# Side-chain changes in a minibinder against pyridoxamine 5'-phosphate oxidase

The site on Mycolicibacterium pyridoxamine 5'-phosphate oxidase posed a problem of mixed chemistry: its strands and loops placed aliphatic and aromatic groups beside charged ones. A binder had to cover the nonpolar surface while leaving the polar groups with partners or access to water.

Target sequence: MVEERRGGPGSMSEAELVAFLAAQPSGAICVSDDDGRLLAMPARILNKDGDIVTAEVADAELASAFDDELSACVVADSFETYEAIRGVIAQGPAVRVAGQRPVVALTVARVATFSFATDRRRSRSAQAEPD

Starting sequence of the 68-residue helical minibinder: MSKIEEVLEVLKELFKEYPEIKNLKEAKLVFSYLMSLAIMADDDSNDDEELEELIELVYEAFKEKVNQ

All structures and binding outcomes described here were computed predictions, not measurements. Each round changed the template, meaning the best design so far, and was compared with it.

## Round 1: Ser36Ala

Ser36Ala was predicted to be advantageous. In the binder's second helix, serine had rested against target Cys30 and Cys73, whereas alanine met Val75. Removing a hydroxyl probably suited this nonpolar strand surface. Binder residues 46 to 48 also gained polar contacts with target Arg110. The variant became the template.

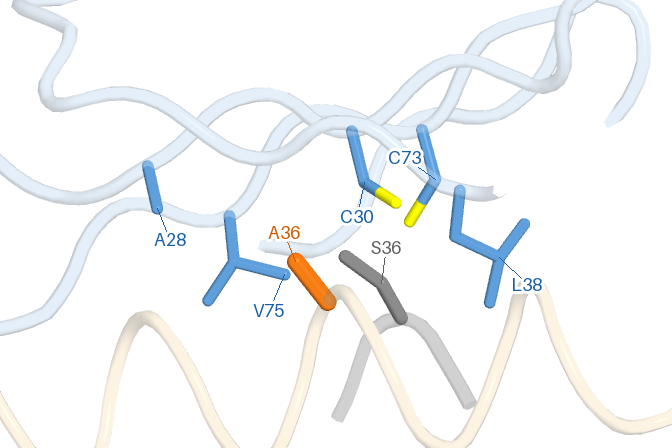
Ser36Ala, with the old side chain gray, the new one orange and target residues, including Cys30, Cys73 and Val75, blue. The close-ups each come from a single predicted structure, whose polar contacts are dashed; the description keeps to bonds found in a majority of the models.

## Round 2: Phe31Asp + Ala36Leu + Ile39Tyr

Phe31Asp + Ala36Leu + Ile39Tyr was predicted to be severely damaging. On the template's second helix, Phe31 had contacted target Asp77, Phe79, Ile85 and Phe114, Ala36 had met Val75, and Ile39 had met Cys73, Ile89 and Gln91. The variant could not be placed reliably. Buried charge and crowding were both plausible causes.

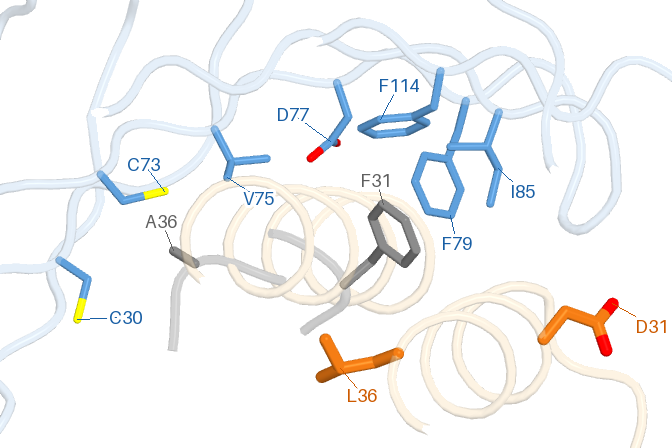
Phe31Asp and Ala36Leu laid onto the template's pose, near target Val75, Asp77, Phe79 and Phe114.

## Round 3: Ile39Phe + Asp48Tyr + Phe62Val

The prediction for Ile39Phe + Asp48Tyr + Phe62Val was damaging. Binder Phe39 extended its reach to target Arg110, Val111 and Ala112. In the third helix, however, position 48 lost its salt bridge to target Arg110, and position 62 lost Phe79 and Ile85. The binder shifted, and no single change could be blamed.

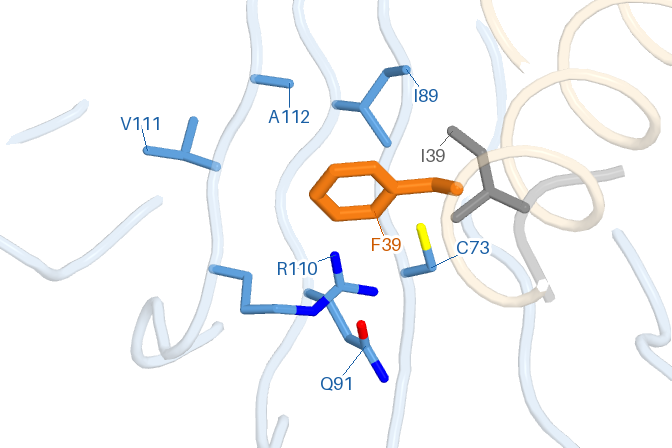
Ile39Phe with target Cys73, Ile89, Gln91 and Arg110.

## Round 4: Ile55Asn + Phe62Gly

Together, Ile55Asn + Phe62Gly were predicted to be severely damaging. In the binder's third helix, Ile55 had covered target Pro9, Ile89, Phe114 and Phe116, and Phe62 had covered Phe79 and Ile85. No dependable arrangement emerged, probably because hydrophobic surface was removed, although glycine can also destabilize a helix.

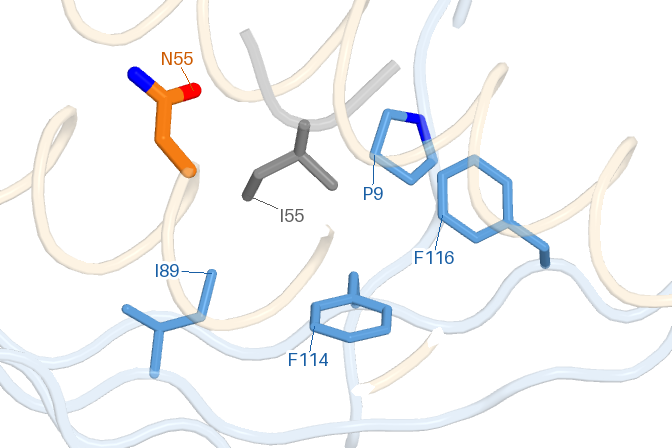
Ile55Asn laid onto the template's pose, near target Pro9, Ile89, Phe114 and Phe116.

## Round 5: Leu37Met + Ile39Ala + Asp43Lys

Leu37Met + Ile39Ala + Asp43Lys was predicted to be strongly advantageous. Binder Met37 kept leucine's contacts with target Leu38 and Ala40 and added Cys30, while Ala39 retained only Cys73. In the binder's loop, Lys43 reached target Gln91, where aspartate had lacked a stable partner. A smaller residue at 39 may have helped the helix settle, but the contributions were not separated. All three changes entered the template.

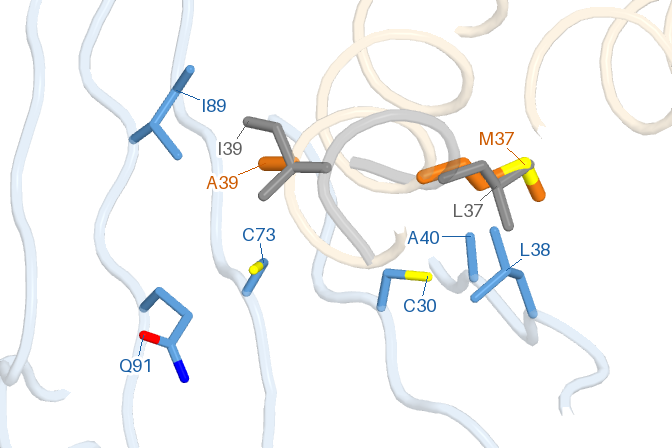
Leu37Met and Ile39Ala with target Cys30, Leu38, Ala40 and Cys73.

## Round 6: Ser32Arg

Ser32Arg was predicted to be highly damaging. This second-helix serine had touched target Gly27 and hydrogen-bonded to Asp77. Arginine formed a salt bridge with Asp77 and spread over Ser26 to Ala28, but binder Lys28 lost hydrogen bonds to target Ser26 and Asp77. The longer side chain apparently disrupted its neighbor's polar network.

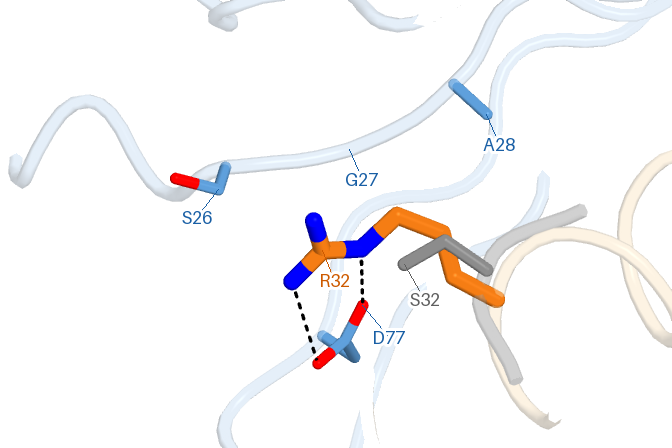
Ser32Arg with target Ser26, Gly27, Ala28 and Asp77.

## Round 7: Leu24Thr

A severely damaging effect was predicted for Leu24Thr. Leucine, in the second helix, had lain against target Phe79 and Tyr82, with a backbone hydrogen bond to the latter. Threonine held neither, and the binder moved. Its shorter, more polar side chain probably could not span these rings.

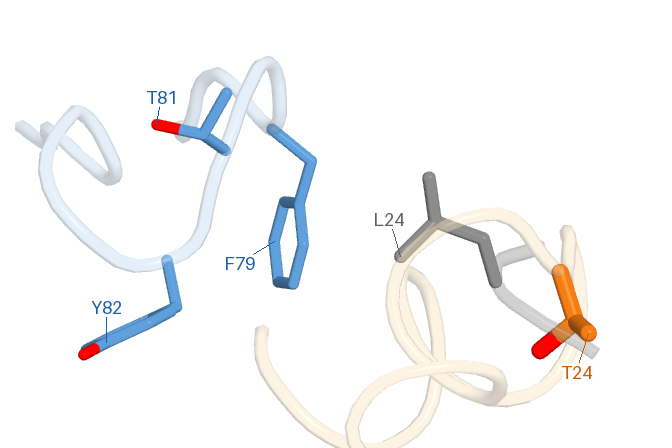
Leu24Thr with target Phe79, Thr81 and Tyr82.

## Round 8: Met37Glu

Met37Glu was predicted to be tolerated, ranking about level with the template, and was not carried forward. Glutamate kept methionine's contacts with target Cys30, Leu38 and Ala40. This suggested that the side chain's carbon stem did the packing while its tip could carry a charge.

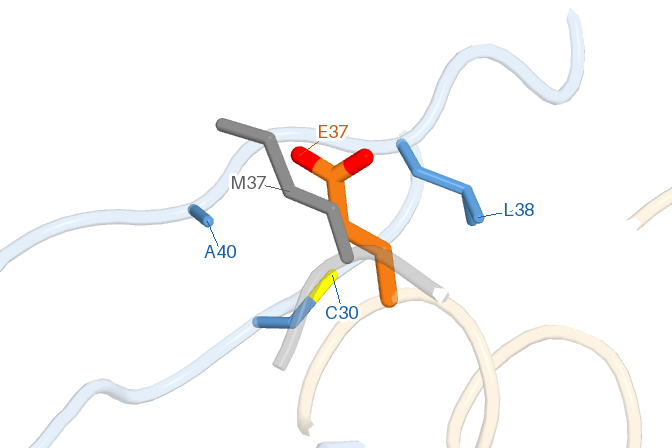
Met37Glu with target Cys30, Leu38 and Ala40.

## Round 9: Asp47Trp + Leu51Asn

Asp47Trp + Leu51Asn was predicted to be damaging. Binder loop position 47 exchanged a glancing contact with target Arg110 for an equally marginal one with Leu38. In the third helix, Leu51 had leaned on target Arg110, whereas asparagine found no lasting partner. Either change could have disturbed this region, where binder Asp42 also lost its backbone hydrogen bond to Arg110.

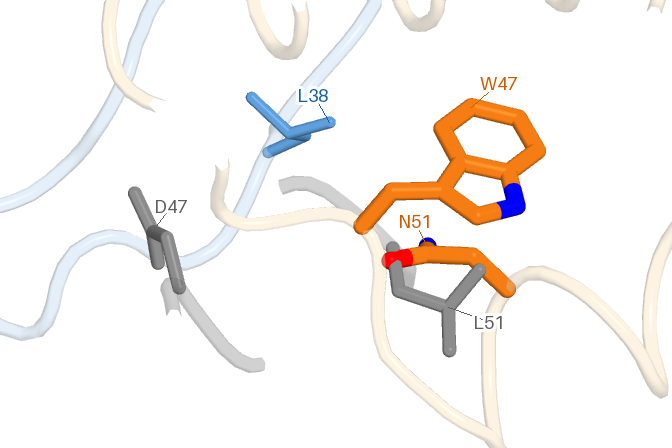
Asp47Trp and Leu51Asn near target Leu38, with the old binder laid onto the new pose.

## Round 10: Ser45Glu

Ser45Glu came out as damaging in the prediction. The loop serine had made a backbone hydrogen bond to target Arg110. Glutamate made no persistent contact, and binder Asp42 lost its own backbone bond to that arginine. Local loop shape may have mattered more than an added complementary charge.

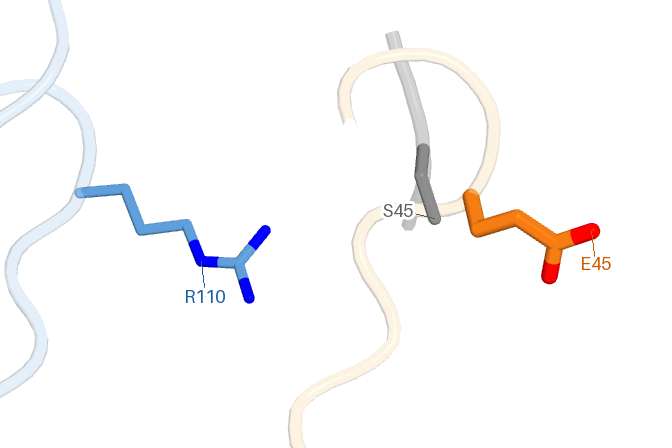
Ser45Glu with target Arg110.

## Round 11: Met35Gln

Met35Gln was predicted to be damaging. From the second helix, methionine had bridged target Val75, Ile89 and Phe114, of which glutamine kept only Val75. Since the side chains are similar in length, the likely cost was a polar amide facing a hydrophobic patch.

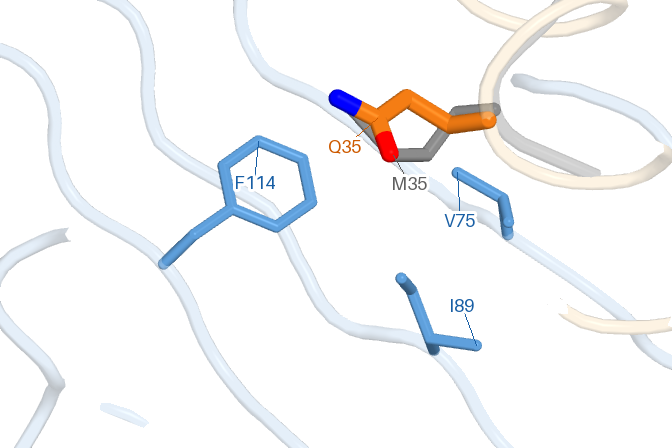
Met35Gln with target Val75, Ile89 and Phe114.

## Round 12: Phe31Ser

For Phe31Ser, the predicted effect was severely damaging. The ring had sat among target Asp77, Phe79, Ile85 and Phe114, but serine reached only Phe79. The binder shifted and its Leu24 and Ala27 left target Tyr82. Consistent with round 2, Phe31 appeared to anchor the helix.

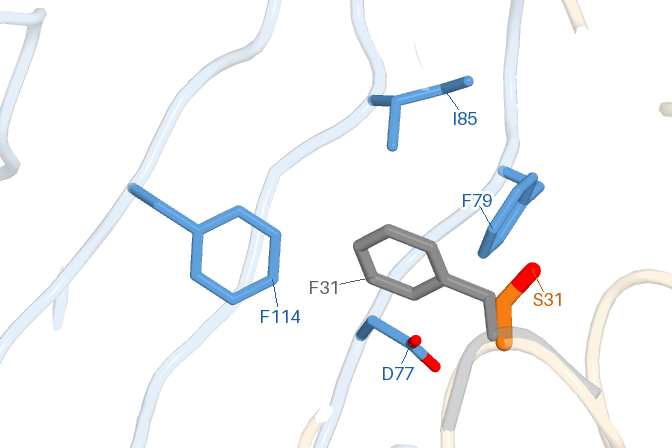
Phe31Ser with target Asp77, Phe79, Ile85 and Phe114.

## Round 13: Ala39Leu

Ala39Leu was predicted to be damaging. Leucine kept alanine's contact with target Cys73, adding Ile89 and a backbone hydrogen bond to Gln91. However, binder Asp42 lost its salt bridge with target Arg110, and binder Lys43 left Gln91. Bulk here seemed to come at the expense of neighboring interactions.

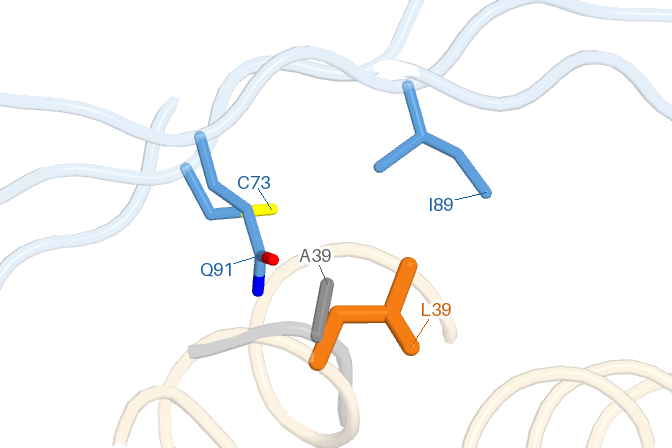
Ala39Leu with target Cys73, Ile89 and Gln91.

## Round 14: Met37Glu + Asp42Gln + Tyr59Arg

Met37Glu + Asp42Gln + Tyr59Arg was predicted to be highly damaging. Binder Glu37 preserved its position's contacts, but Gln42 only grazed target Arg110, losing the salt bridge and backbone hydrogen bond. In the third helix, Arg59 kept target Phe116 but lost Glu83 and Ile85. Because Met37Glu alone had been tolerated, the other changes were the likelier causes.

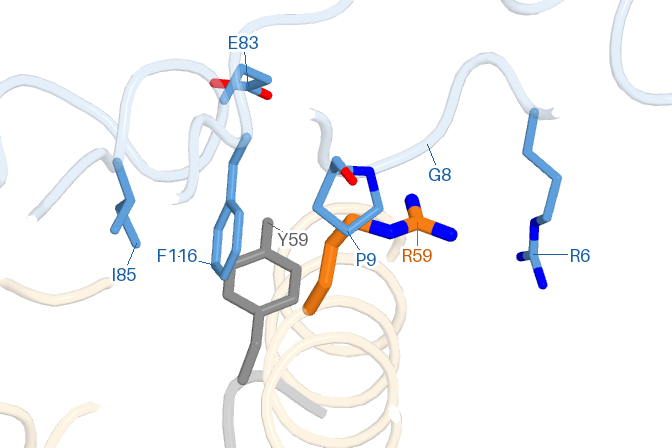
Tyr59Arg with target Pro9, Glu83, Ile85 and Phe116.

## Round 15: Tyr59Arg

Tyr59Arg alone was predicted to be severely damaging. Tyrosine had fitted against target Ile85 and Phe116 and hydrogen-bonded to the Glu83 backbone. Arginine sustained none of this, and the binder was displaced. A flexible, charged chain apparently could not replace the hydroxyl-bearing ring, which could also account for round 14.

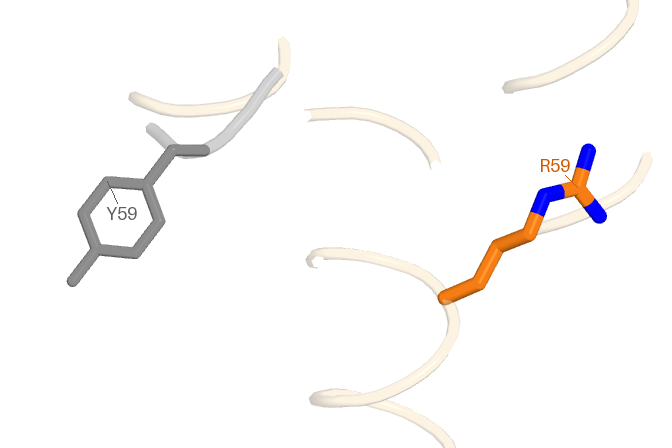
Tyr59Arg, with the old binder laid onto the new pose.

## Round 16: Ala36Tyr

A strongly damaging outcome was predicted for Ala36Tyr. Alanine had nestled against target Ala28 and Val75, whereas tyrosine lay against Cys30, Leu38 and Ala40. Binder Lys28, Ser32 and Tyr33 lost contacts along target residues 26 to 28, suggesting that the ring prevented a close approach of the helix.

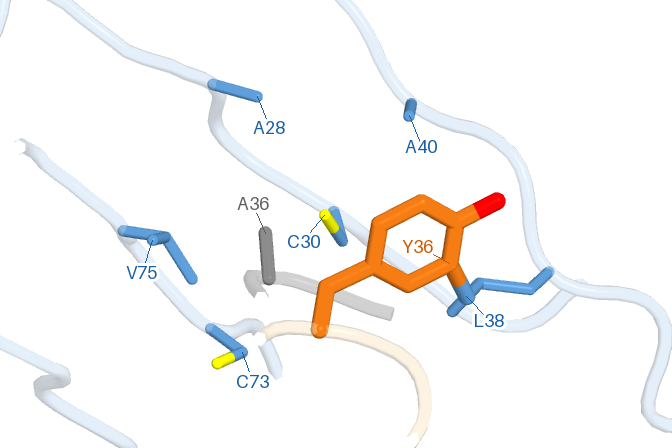
Ala36Tyr with target Ala28, Cys30, Leu38, Ala40 and Val75.

## Round 17: Met37Lys + Glu56His

Met37Lys + Glu56His was predicted to be advantageous. Lysine retained target Cys30, Leu38 and Ala40, again consistent with packing through the carbon stem. In the third helix, histidine settled against target Phe116, where glutamate had only brushed Pro9 and Phe116. Neither change was tested alone, and both entered the template.

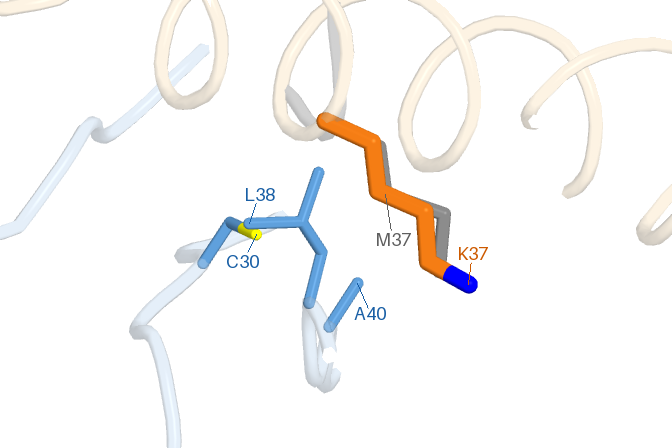
Met37Lys with target Cys30, Leu38 and Ala40.

## Round 18: Lys63Tyr

Lys63Tyr was predicted to be severely damaging. This third-helix lysine had lain against target Glu83, while tyrosine contacted Arg122 instead. Binder Leu24 and Ala27 lost interactions with target Tyr82, and binder Phe31 lost Ile85. Lysine, opposite in charge to Glu83, may have helped align the binder with that loop.

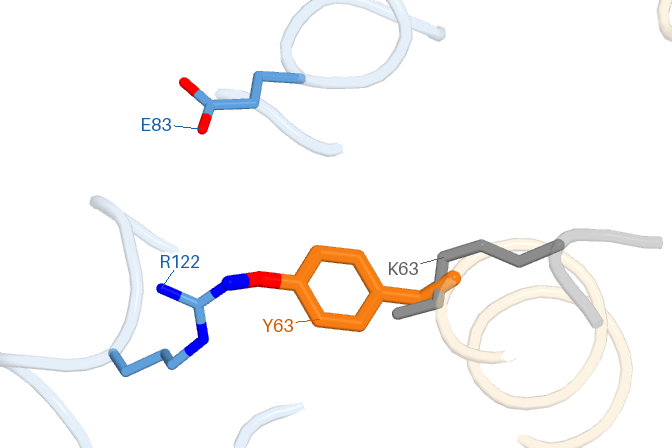
Lys63Tyr with target Glu83 and Arg122.

## Round 19: Ala41Ile

The prediction for Ala41Ile was advantageous. Near the end of the second helix, alanine had scarcely reached target Leu38, and isoleucine made firm contact with it. The added hydrophobic packing apparently outweighed the contacts lost between binder Met35 and target Ile89 and between binder His56 and target Phe116. The change was kept.

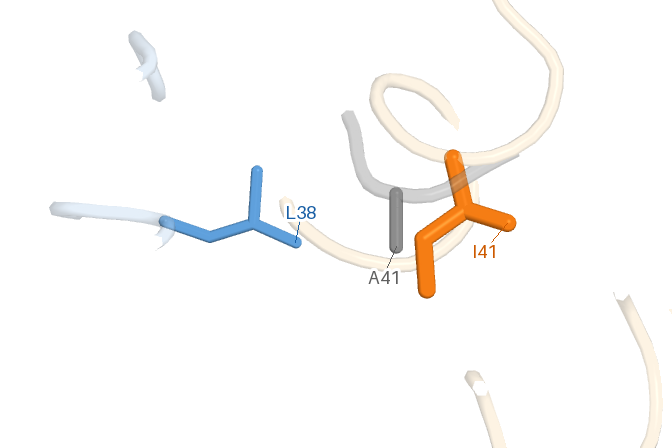
Ala41Ile with target Leu38.

## Ser36Ala + Leu37Lys + Ile39Ala + Ala41Ile + Asp43Lys + Glu56His

The best design overall carried these six changes. It ranked far above the start, and its interface was predicted with confidence.

Final sequence: MSKIEEVLEVLKELFKEYPEIKNLKEAKLVFSYLMAKAAMIDKDSNDDEELEELIHLVYEAFKEKVNQ

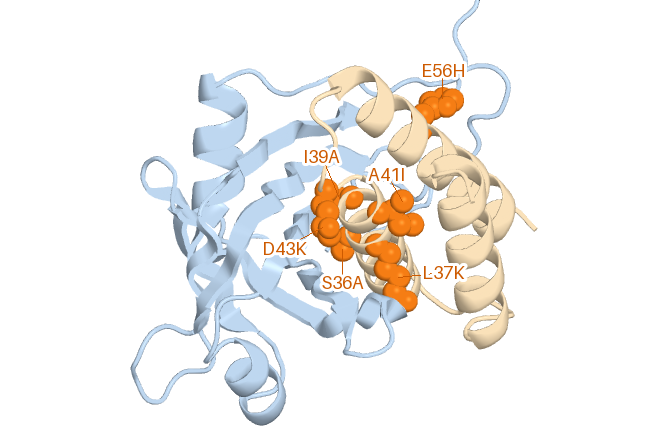
The whole final complex, with the target pale blue, the binder pale orange and side chains that differ from the start as orange spheres.

## What the predictions favored

The predictions favored large hydrophobic or aromatic binder residues over the target patch formed by Phe79, Tyr82, Ile85, Phe114 and Phe116. Single changes supported Leu24, Phe31 and Tyr59 most strongly, followed by Met35. Evidence for binder Ile55 and Phe62 came only from combined changes.

Where the second helix crossed the target's strands, alanine was preferred at binder positions 36 and 39. Beside target Leu38 there appeared to be more room: position 41 favored isoleucine over alanine, and position 37 accepted long side chains of either charge. The favored polar arrangement paired binder Lys28 and a compact Ser32 with target Asp77, binder Asp42 with target Arg110, and binder Lys63 with target Glu83.

The predictions argued against shrinking the hydrophobic anchors or making them more polar, adding bulk at 32, 36 or 39, and disturbing the binder loop beside target Arg110. A new contact or salt bridge was a poor guide on its own, since several came with the loss of neighboring interactions and a lower ranking.